Student: A phenylalanine sits in a loop beside the helices of this site. What protein is it part of?

Tutor: The target, a DUF1878 domain-containing protein from a Bacillus species. Our binder is a nanobody. Every structure and binding effect here is a model prediction, not an experimental finding.

Student: Here are the sequences, numbered sequentially along each chain.

Target: MRGRGRGMNMGLEKLAEKIAMLEFHQKLLLQMISGNKDKFNKLIIQKAVTEKELTVINELCEKLSIELEEQKAEGFVHFHPLFEEFTDAIRHKLQPKETVHAMFDQGIFMPLMTEFKKYV

Starting nanobody: QVQLQESGGGLVQAGGSLRLSCAASGTISSIKGYGWYRQAPGKERELVASITSRGVANYADSVKGRFTISRDNAKNTVYLQMNSLKPEDTAVYYCAVALNFLYPIPNLFDYWGQGTQVTVSS

Modelled complex:
Amino acid sequence: MRGRGRGMNMGLEKLAEKIAMLEFHQKLLLQMISGNKDKFNKLIIQKAVTEKELTVINELCEKLSIELEEQKAEGFVHFHPLFEEFTDAIRHKLQPKETVHAMFDQGIFMPLMTEFKKYV
Amino acid sequence: QVQLQESGGGLVQAGGSLRLSCAASGTISSIKGYGWYRQAPGKERELVASITSRGVANYADSVKGRFTISRDNAKNTVYLQMNSLKPEDTAVYYCAVALNFLYPIPNLFDYWGQGTQVTVSS
Repeated sequence: MRGRGRGMNMGLEKLAEKIAMLEFHQKLLLQMISGNKDKFNKLIIQKAVTEKELTVINELCEKLSIELEEQKAEGFVHFHPLFEEFTDAIRHKLQPKETVHAMFDQGIFMPLMTEFKKYV
Repeated sequence: QVQLQESGGGLVQAGGSLRLSCAASGTISSIKGYGWYRQAPGKERELVASITSRGVANYADSVKGRFTISRDNAKNTVYLQMNSLKPEDTAVYYCAVALNFLYPIPNLFDYWGQGTQVTVSS
């Protein structure tokens, strides 16, 4: 093996070429999708959200949805602390306003996103 | 592999009620979500209701307030209580589960039932 990893560099170049091809195909496929029913799914693809990160988002939104309904039942009308918890979890890859609108338009976690729209 | 068995369909007069059940069996690790879909003749299959493993429910506007989805995680079973039924609710109803996909995002189901007919007469 060369000191600069010649054989590994050839393998890495082949992987990089394959990744570039897949990214091109992904862009083509994204152009073939229209309408609001996949708007958030398109966003997670465009922003390279991983499955592990999406698991965290799903679990958090489920937790916050339960907390929202409990707080509404107790007479609360302001939910900014829930919104801050949501934005803190997604901020590293996703902008809050764009994300809330995309989830709302796709129909995901609707009671939660209806309230969150008030803060974006 | 997973099998889904729907039950509870049938014929009912407008204004009546039905309760659908769907039991999942087989090699089941953890069900992430359940969905109820329906398809009327000549129409596309549409989502009626869905529920996460922790009980967060979502409903189509056309059934909101009339239908209630619930689940029993110990029995791997999902239910659809359908009240105030209308002739427009006539369709084949399908249950679906998300087992290998995350749920509700990306809102994909990997196993589907055979369907049960619901007919609402005038």

The first candidate makes the binder substitutions S53G, R54F and I105V. Ser53 grazes target Glu62, Arg54 contacts Glu62 and Ile66, and Ile105 lies against Phe40, Leu54, Asn58, Ile108 and that loop residue, Phe109. Is this a predicted downgrade?

Tutor: Yes, a downgrade, with no reliable placement on the target. Valine may fill that greasy patch less well, but three simultaneous substitutions obscure the cause. The start remains our working design.

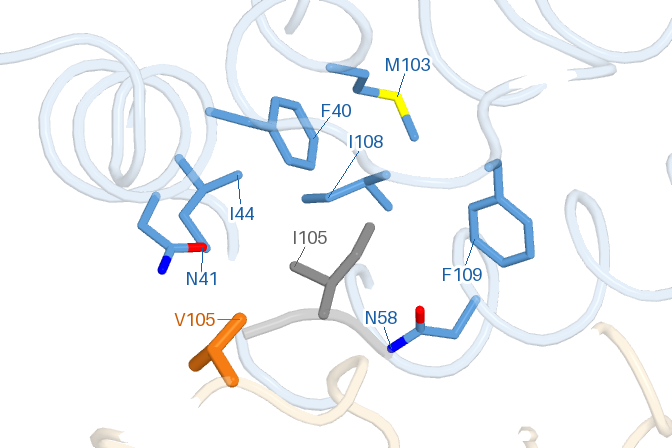
I105V laid onto the starting pose near Phe40, Asn58 and Phe109, with the old side chain gray, the new orange and target residues blue. Throughout, dashed lines are the polar contacts of just the one model drawn; the text goes by what most predictions agree on, which may be fewer bonds.

Student: Next come L102I, I105M and P106L in CDR3. Leu102 touches target Glu51, Leu54 and Thr55, Ile105 occupies that patch, and Pro106's backbone hydrogen-bonds to Asn41. What's the predicted verdict?

Tutor: Favorable: much stronger modelled binding, so all three carry forward. Ile102 also reaches target Asn58, Met105 keeps most of the patch, and Leu106 adds packing against Phe40, Asn41 and Leu54. Fuller hydrophobic coverage probably helps, though the credit is shared.

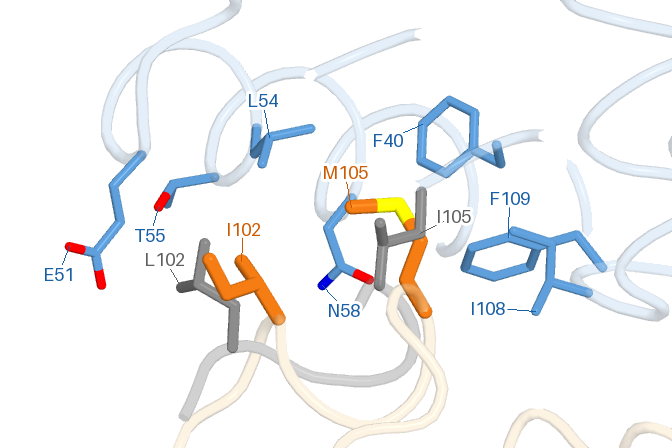
I105M and L102I near target Phe40, Leu54, Asn58 and Phe109.

Student: Take F101N with N107Y. Phe101's backbone bonds to target Asn58, while Asn107 skims Lys37, Gln106 and Ile108. True or false: predicted binding is looser than the working design's.

Tutor: True. Yet Asn101 keeps the bond, and Tyr107 lies against target Gln106 and Ile108, bonding to Gln106's backbone. These contacts don't explain the loss.

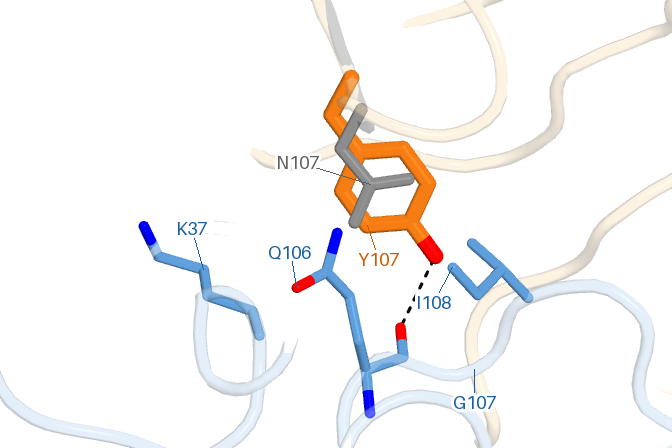
N107Y near target Lys37, Gln106 and Ile108.

Student: Suppose CDR2 had T52P and V56I. Thr52 hydrogen-bonds to target Glu62, and Val56 nestles against Glu62, Ser65, Ile66 and Phe109. Would we expect a poorer binder?

Tutor: Yes, a poorer one is predicted. Both replacements only brush the target. Proline has no hydroxyl to offer Glu62, and isoleucine may be too long for valine's niche.

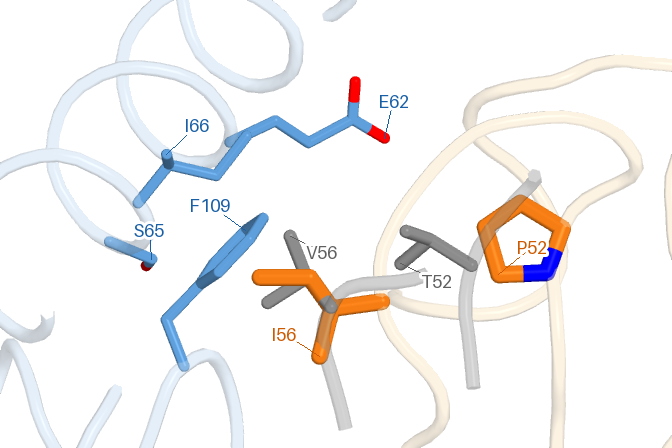
V56I and T52P near target Glu62, Ser65, Ile66 and Phe109.

Student: I only have budget for predicted improvements. Does V56T with Y59F qualify? Val56 fills that niche, and Tyr59 grazes target Met110.

Tutor: It doesn't; computed binding falls sharply. Thr56 merely skims target Glu62, and Phe59 makes no lasting contact. A hydroxyl may suit the Ile66 and Phe109 surface badly, though Y59F could contribute.

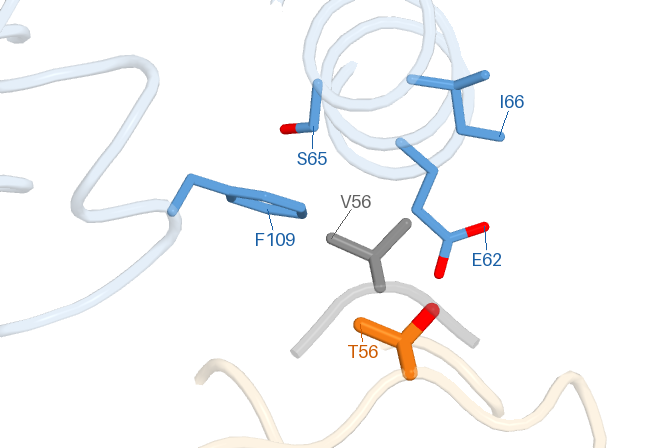
V56T near target Glu62, Ile66 and Phe109.

Student: Ile102 rests against target Glu51, Leu54, Thr55 and Asn58. Should I102D count as a predicted downgrade?

Tutor: Yes, a large one, with no dependable bound arrangement. Aspartate probably puts negative charge beside target Glu51 while removing hydrophobic cover from Leu54.

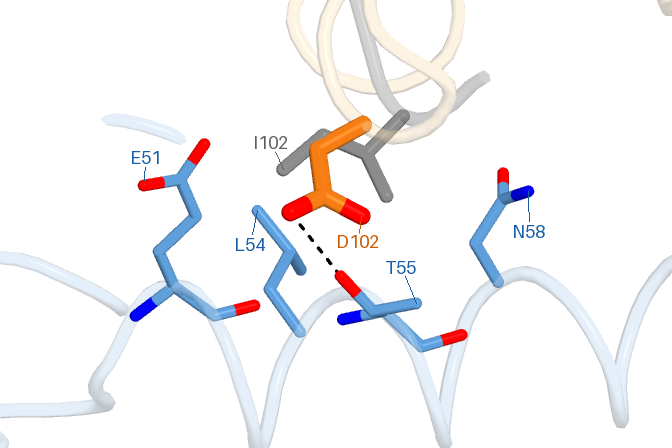
I102D near target Glu51, Leu54, Thr55 and Asn58.

Student: What's the modelled verdict on R54V? Arg54 lies along target Glu62 and Ile66.

Tutor: Unfavorable: weaker predicted binding. Val54 retains target Glu62 but loses Ile66. Arginine's reach, and perhaps its positive charge near the glutamates, seems useful.

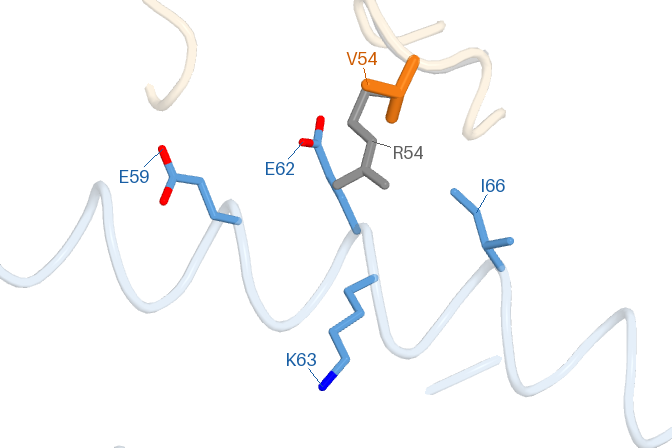
R54V near target Glu59, Glu62 and Ile66.

Student: Pro104 has only a glancing contact with target Ile108. True or false: P104G is predicted to bind less tightly.

Tutor: True, far less tightly, and its placement is uncertain. So small a contact hardly explains that. Proline may hold CDR3 in shape, where glycine lets it flex.

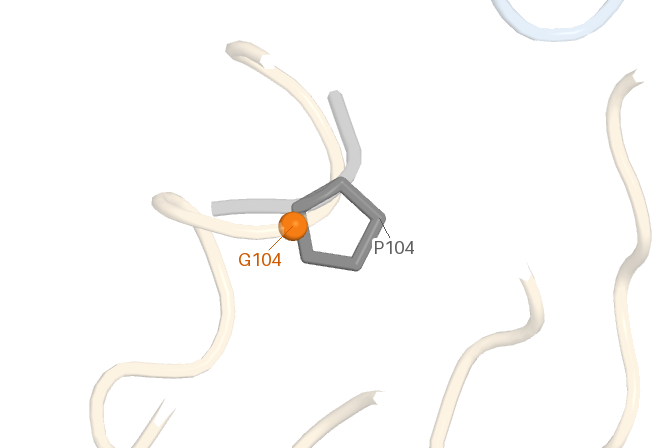
P104G, with no target residue close enough to draw.

Student: Suppose S53D and L106S were present. Ser53 brushes target Glu62, and Leu106 covers Phe40, Asn41 and Leu54. Would modelled binding be poorer?

Tutor: Yes, much poorer, and no convincing complex emerges. Aspartate could repel target Glu62, and serine could leave the hydrophobic patch uncovered; either might be responsible.

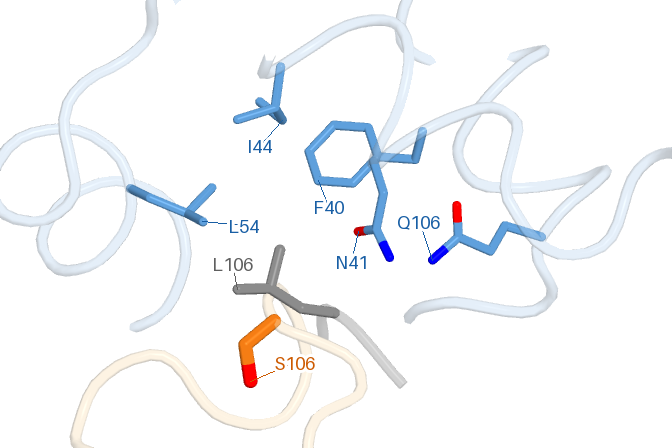
L106S near target Phe40, Asn41 and Leu54.

Student: Does I102T with N107Q earn a place in my budget? Ile102 spans target Glu51, Leu54, Thr55 and Asn58; Asn107 skims Lys37, Gln106 and Ile108.

Tutor: It doesn't; predicted binding goes down. Gln107 bonds to target Gln106's backbone, but Thr102 keeps only Leu54 and Thr55. The smaller, more polar threonine may cost more than that bond returns.

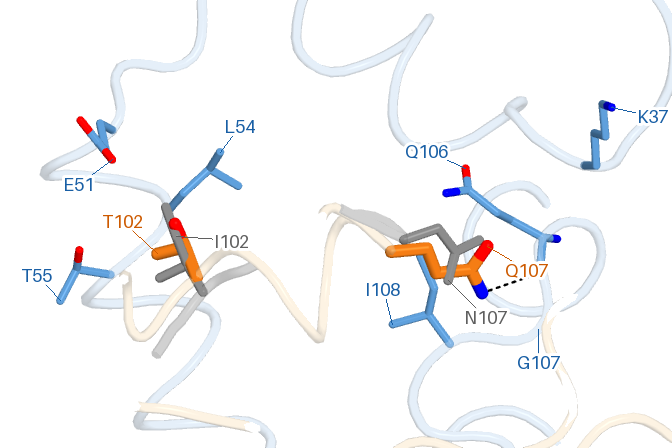
I102T and N107Q near target Leu54, Thr55 and Gln106.

Student: Consider F101N alone, where Phe101's backbone bonds to target Asn58. Is that a predicted downgrade?

Tutor: No, an upgrade, and it joins the working design. The backbone bond persists, so contacts don't explain the gain; perhaps shedding an unused aromatic ring helps. This also points to N107Y as the liability in the earlier pairing.

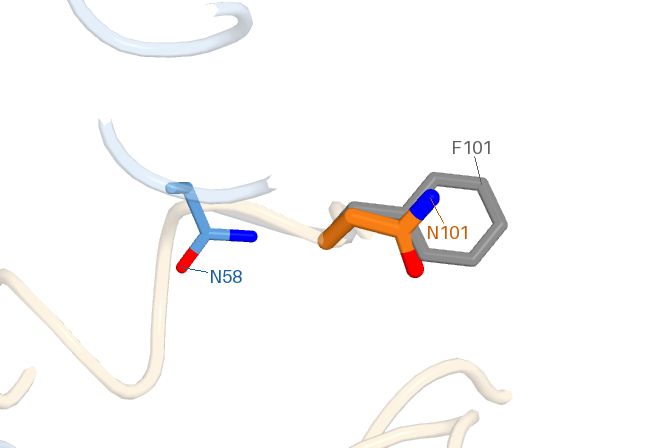
F101N near target Asn58.

Student: What's the predicted verdict on R54G with L106N? Arg54 touches target Glu62 and Ile66; Leu106 covers Phe40, Asn41 and Leu54.

Tutor: Unfavorable: much weaker modelled binding. Gly54 offers only a backbone bond to target Glu62. Asn106 gains side-chain hydrogen bonds to target Asn41 and Asn58 but abandons Phe40, and binder Ile102 loses contacts too. The polar bonds apparently cannot replace the lost packing.

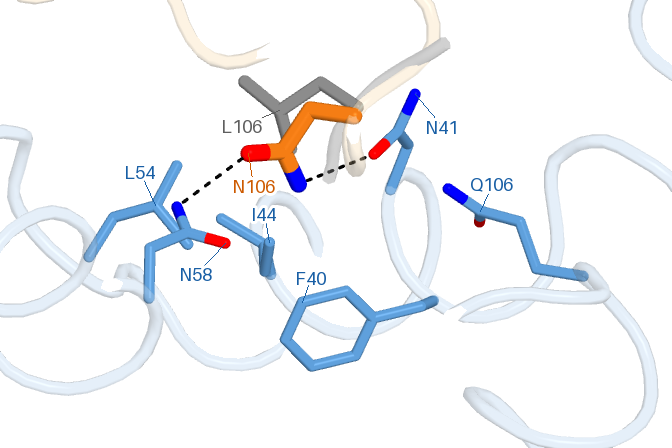
L106N near target Phe40, Asn41, Leu54 and Asn58.

Student: Now S53D, R54F and Y59F. Ser53 grazes target Glu62, Arg54 meets Glu62 and Ile66, and Tyr59 grazes Met110. True or false: expected binding is looser.

Tutor: True, far looser in the model. Phe54 touches only target Glu62, while Asp53 and Phe59 make no consistent contact. Adding an acid and removing arginine plausibly suits this glutamate-bearing helix poorly.

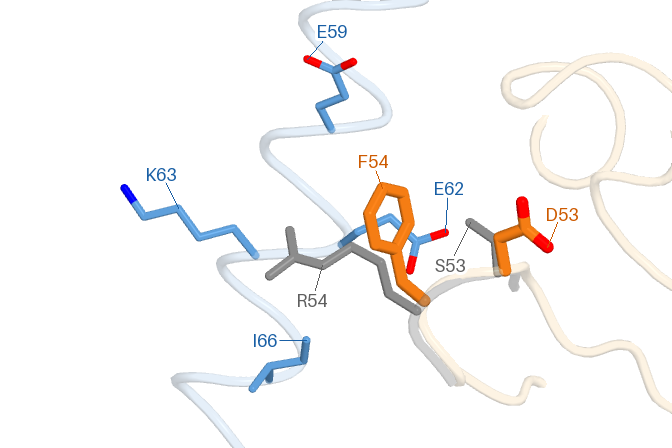
R54F and S53D near target Glu59, Glu62 and Ile66.

Student: Suppose we had N58S and Y59S. The binder's own Asn58 bonds to the backbone of target Gly107, Phe109 and Met110 and leans on Ile108 and Met110; Tyr59 brushes Met110. Would predicted binding be poorer?

Tutor: No, better, and both carry forward. Ser58 keeps the bonds to all three residues without the packing, and Ser59 still brushes target Met110. Smaller side chains may fit this loop more easily, but neither substitution is isolated.

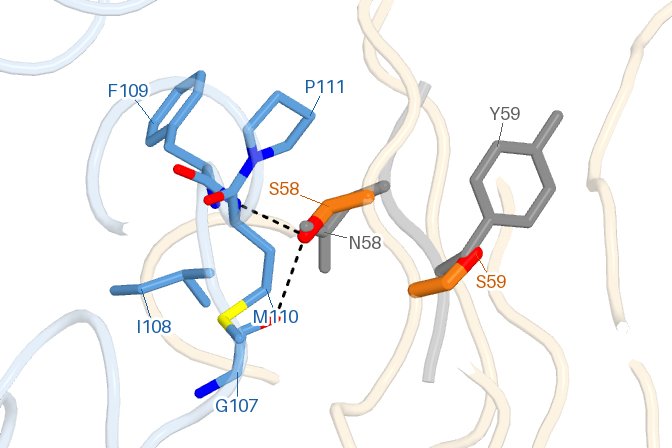
N58S and Y59S near target Gly107, Phe109 and Met110.

Student: Does the trio R54H, S58T and I102L qualify for my budget? Arg54 contacts target Glu62 and Ile66, Ser58 bonds to the loop backbone, and Ile102 spans Glu51, Leu54, Thr55 and Asn58.

Tutor: It doesn't; modelled binding drops. Thr58 keeps the bonds and adds packing. However, His54 bonds to target Glu62 without reaching Ile66, and Leu102 loses Glu51 and Thr55. Those losses may outweigh the gain.

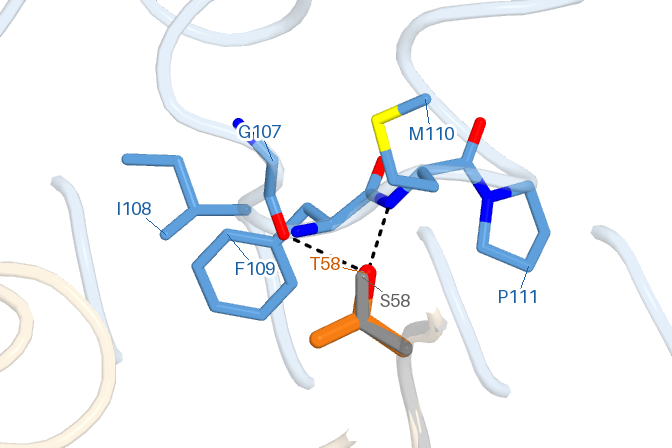
S58T near target Gly107, Ile108, Phe109 and Met110.

Student: At those same positions, with those same contacts, is the combination R54E, S58E and I102V a predicted downgrade?

Tutor: Yes, a severe one, without a trustworthy bound position. Glu54 would face target Glu62, Glu58 cannot donate side-chain hydrogen bonds to backbone carbonyls, and Val102 has less reach. Any of these could matter.

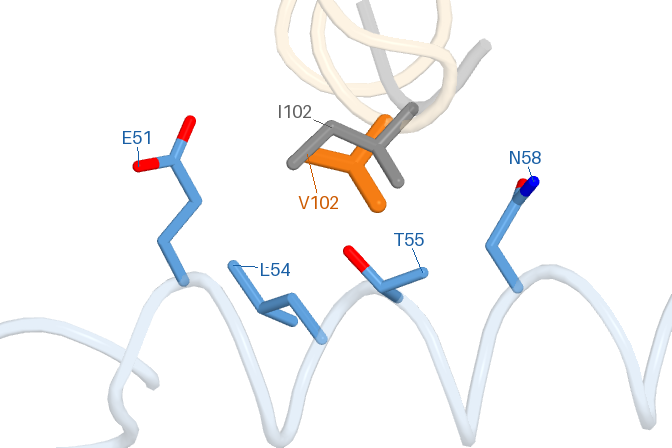
I102V near target Glu51, Leu54, Thr55 and Asn58.

Student: What's the computed verdict on L106G? Leu106 covers target Phe40, Asn41 and Leu54, and its backbone bonds to Asn41.

Tutor: Unfavorable: far weaker predicted binding. The backbone bond survives, but the packing vanishes and neighboring contacts shift. This lone substitution suggests that leucine's hydrophobic bulk matters, consistent with the serine and asparagine candidates.

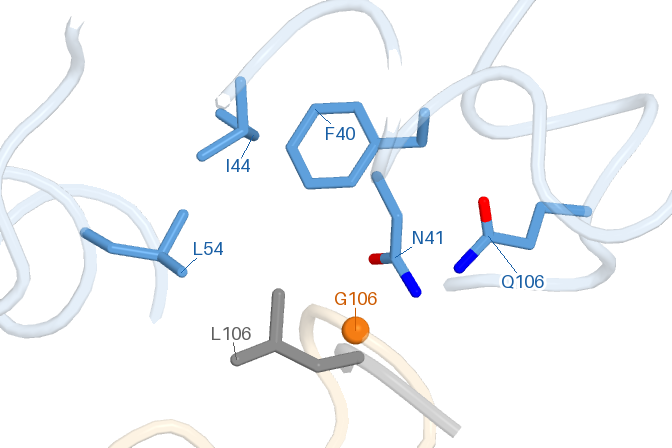
L106G near target Phe40, Asn41 and Leu54.

Student: Ser58 bonds to the backbone of target Gly107, Phe109 and Met110. True or false: S58F is predicted to bind less tightly.

Tutor: True. Phe58 settles against target Ile108 and Phe109 but forfeits those bonds, and binder Val56 and Leu106 each lose a contact. This spot appears to need hydrogen bonding more than hydrophobic bulk.

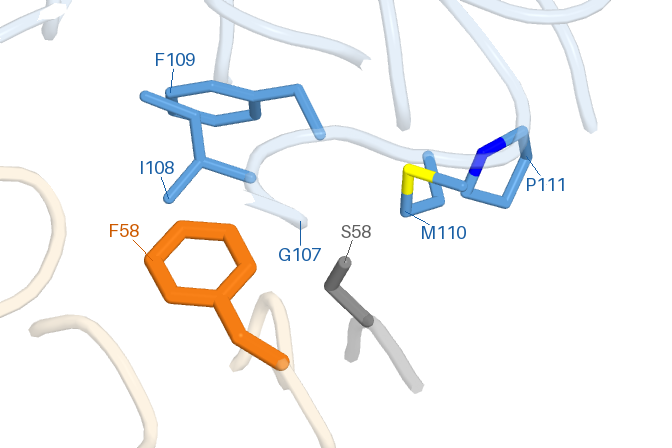
S58F near target Gly107, Ile108, Phe109 and Met110.

Student: Which design comes out best overall?

Tutor: The one carrying N58S, Y59S, F101N, L102I, I105M and P106L. It is predicted to bind far better than the start, with a confidently modelled interface.

Final sequence: QVQLQESGGGLVQAGGSLRLSCAASGTISSIKGYGWYRQAPGKERELVASITSRGVASSADSVKGRFTISRDNAKNTVYLQMNSLKPEDTAVYYCAVALNNIYPMLNLFDYWGQGTQVTVSS

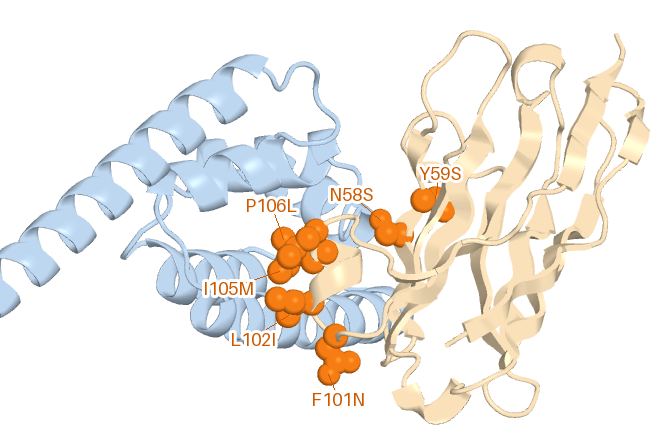
The final complex, with the target pale blue, the binder pale orange and side chains differing from the start as orange spheres.

Student: So what does this target want from a binder?

Tutor: The predictions favor hydrophobic CDR3 side chains over target Phe40, Leu54 and Phe109: Ile102, Met105 and Leu106, with Pro104 probably bracing the loop. Binder Asn101 and Leu106 add backbone bonds to target Asn58 and Asn41, respectively, and binder Asn107 bonds to target Gln106's backbone.

In CDR2, they favor Thr52's hydroxyl and Arg54's long, basic side chain at target Glu62, compact Val56 against Ile66 and Phe109, and a small hydrogen-bonding residue, Ser58, against the target loop's backbone, accompanied by Ser59.

They disfavor acids near target Glu51 or Glu62, glycine at binder position 104, small or polar residues at 102 and 106, and aromatic rings at 58 or 107. Preferences drawn only from combined substitutions, including those at 52, 56, 59 and 105, remain less certain.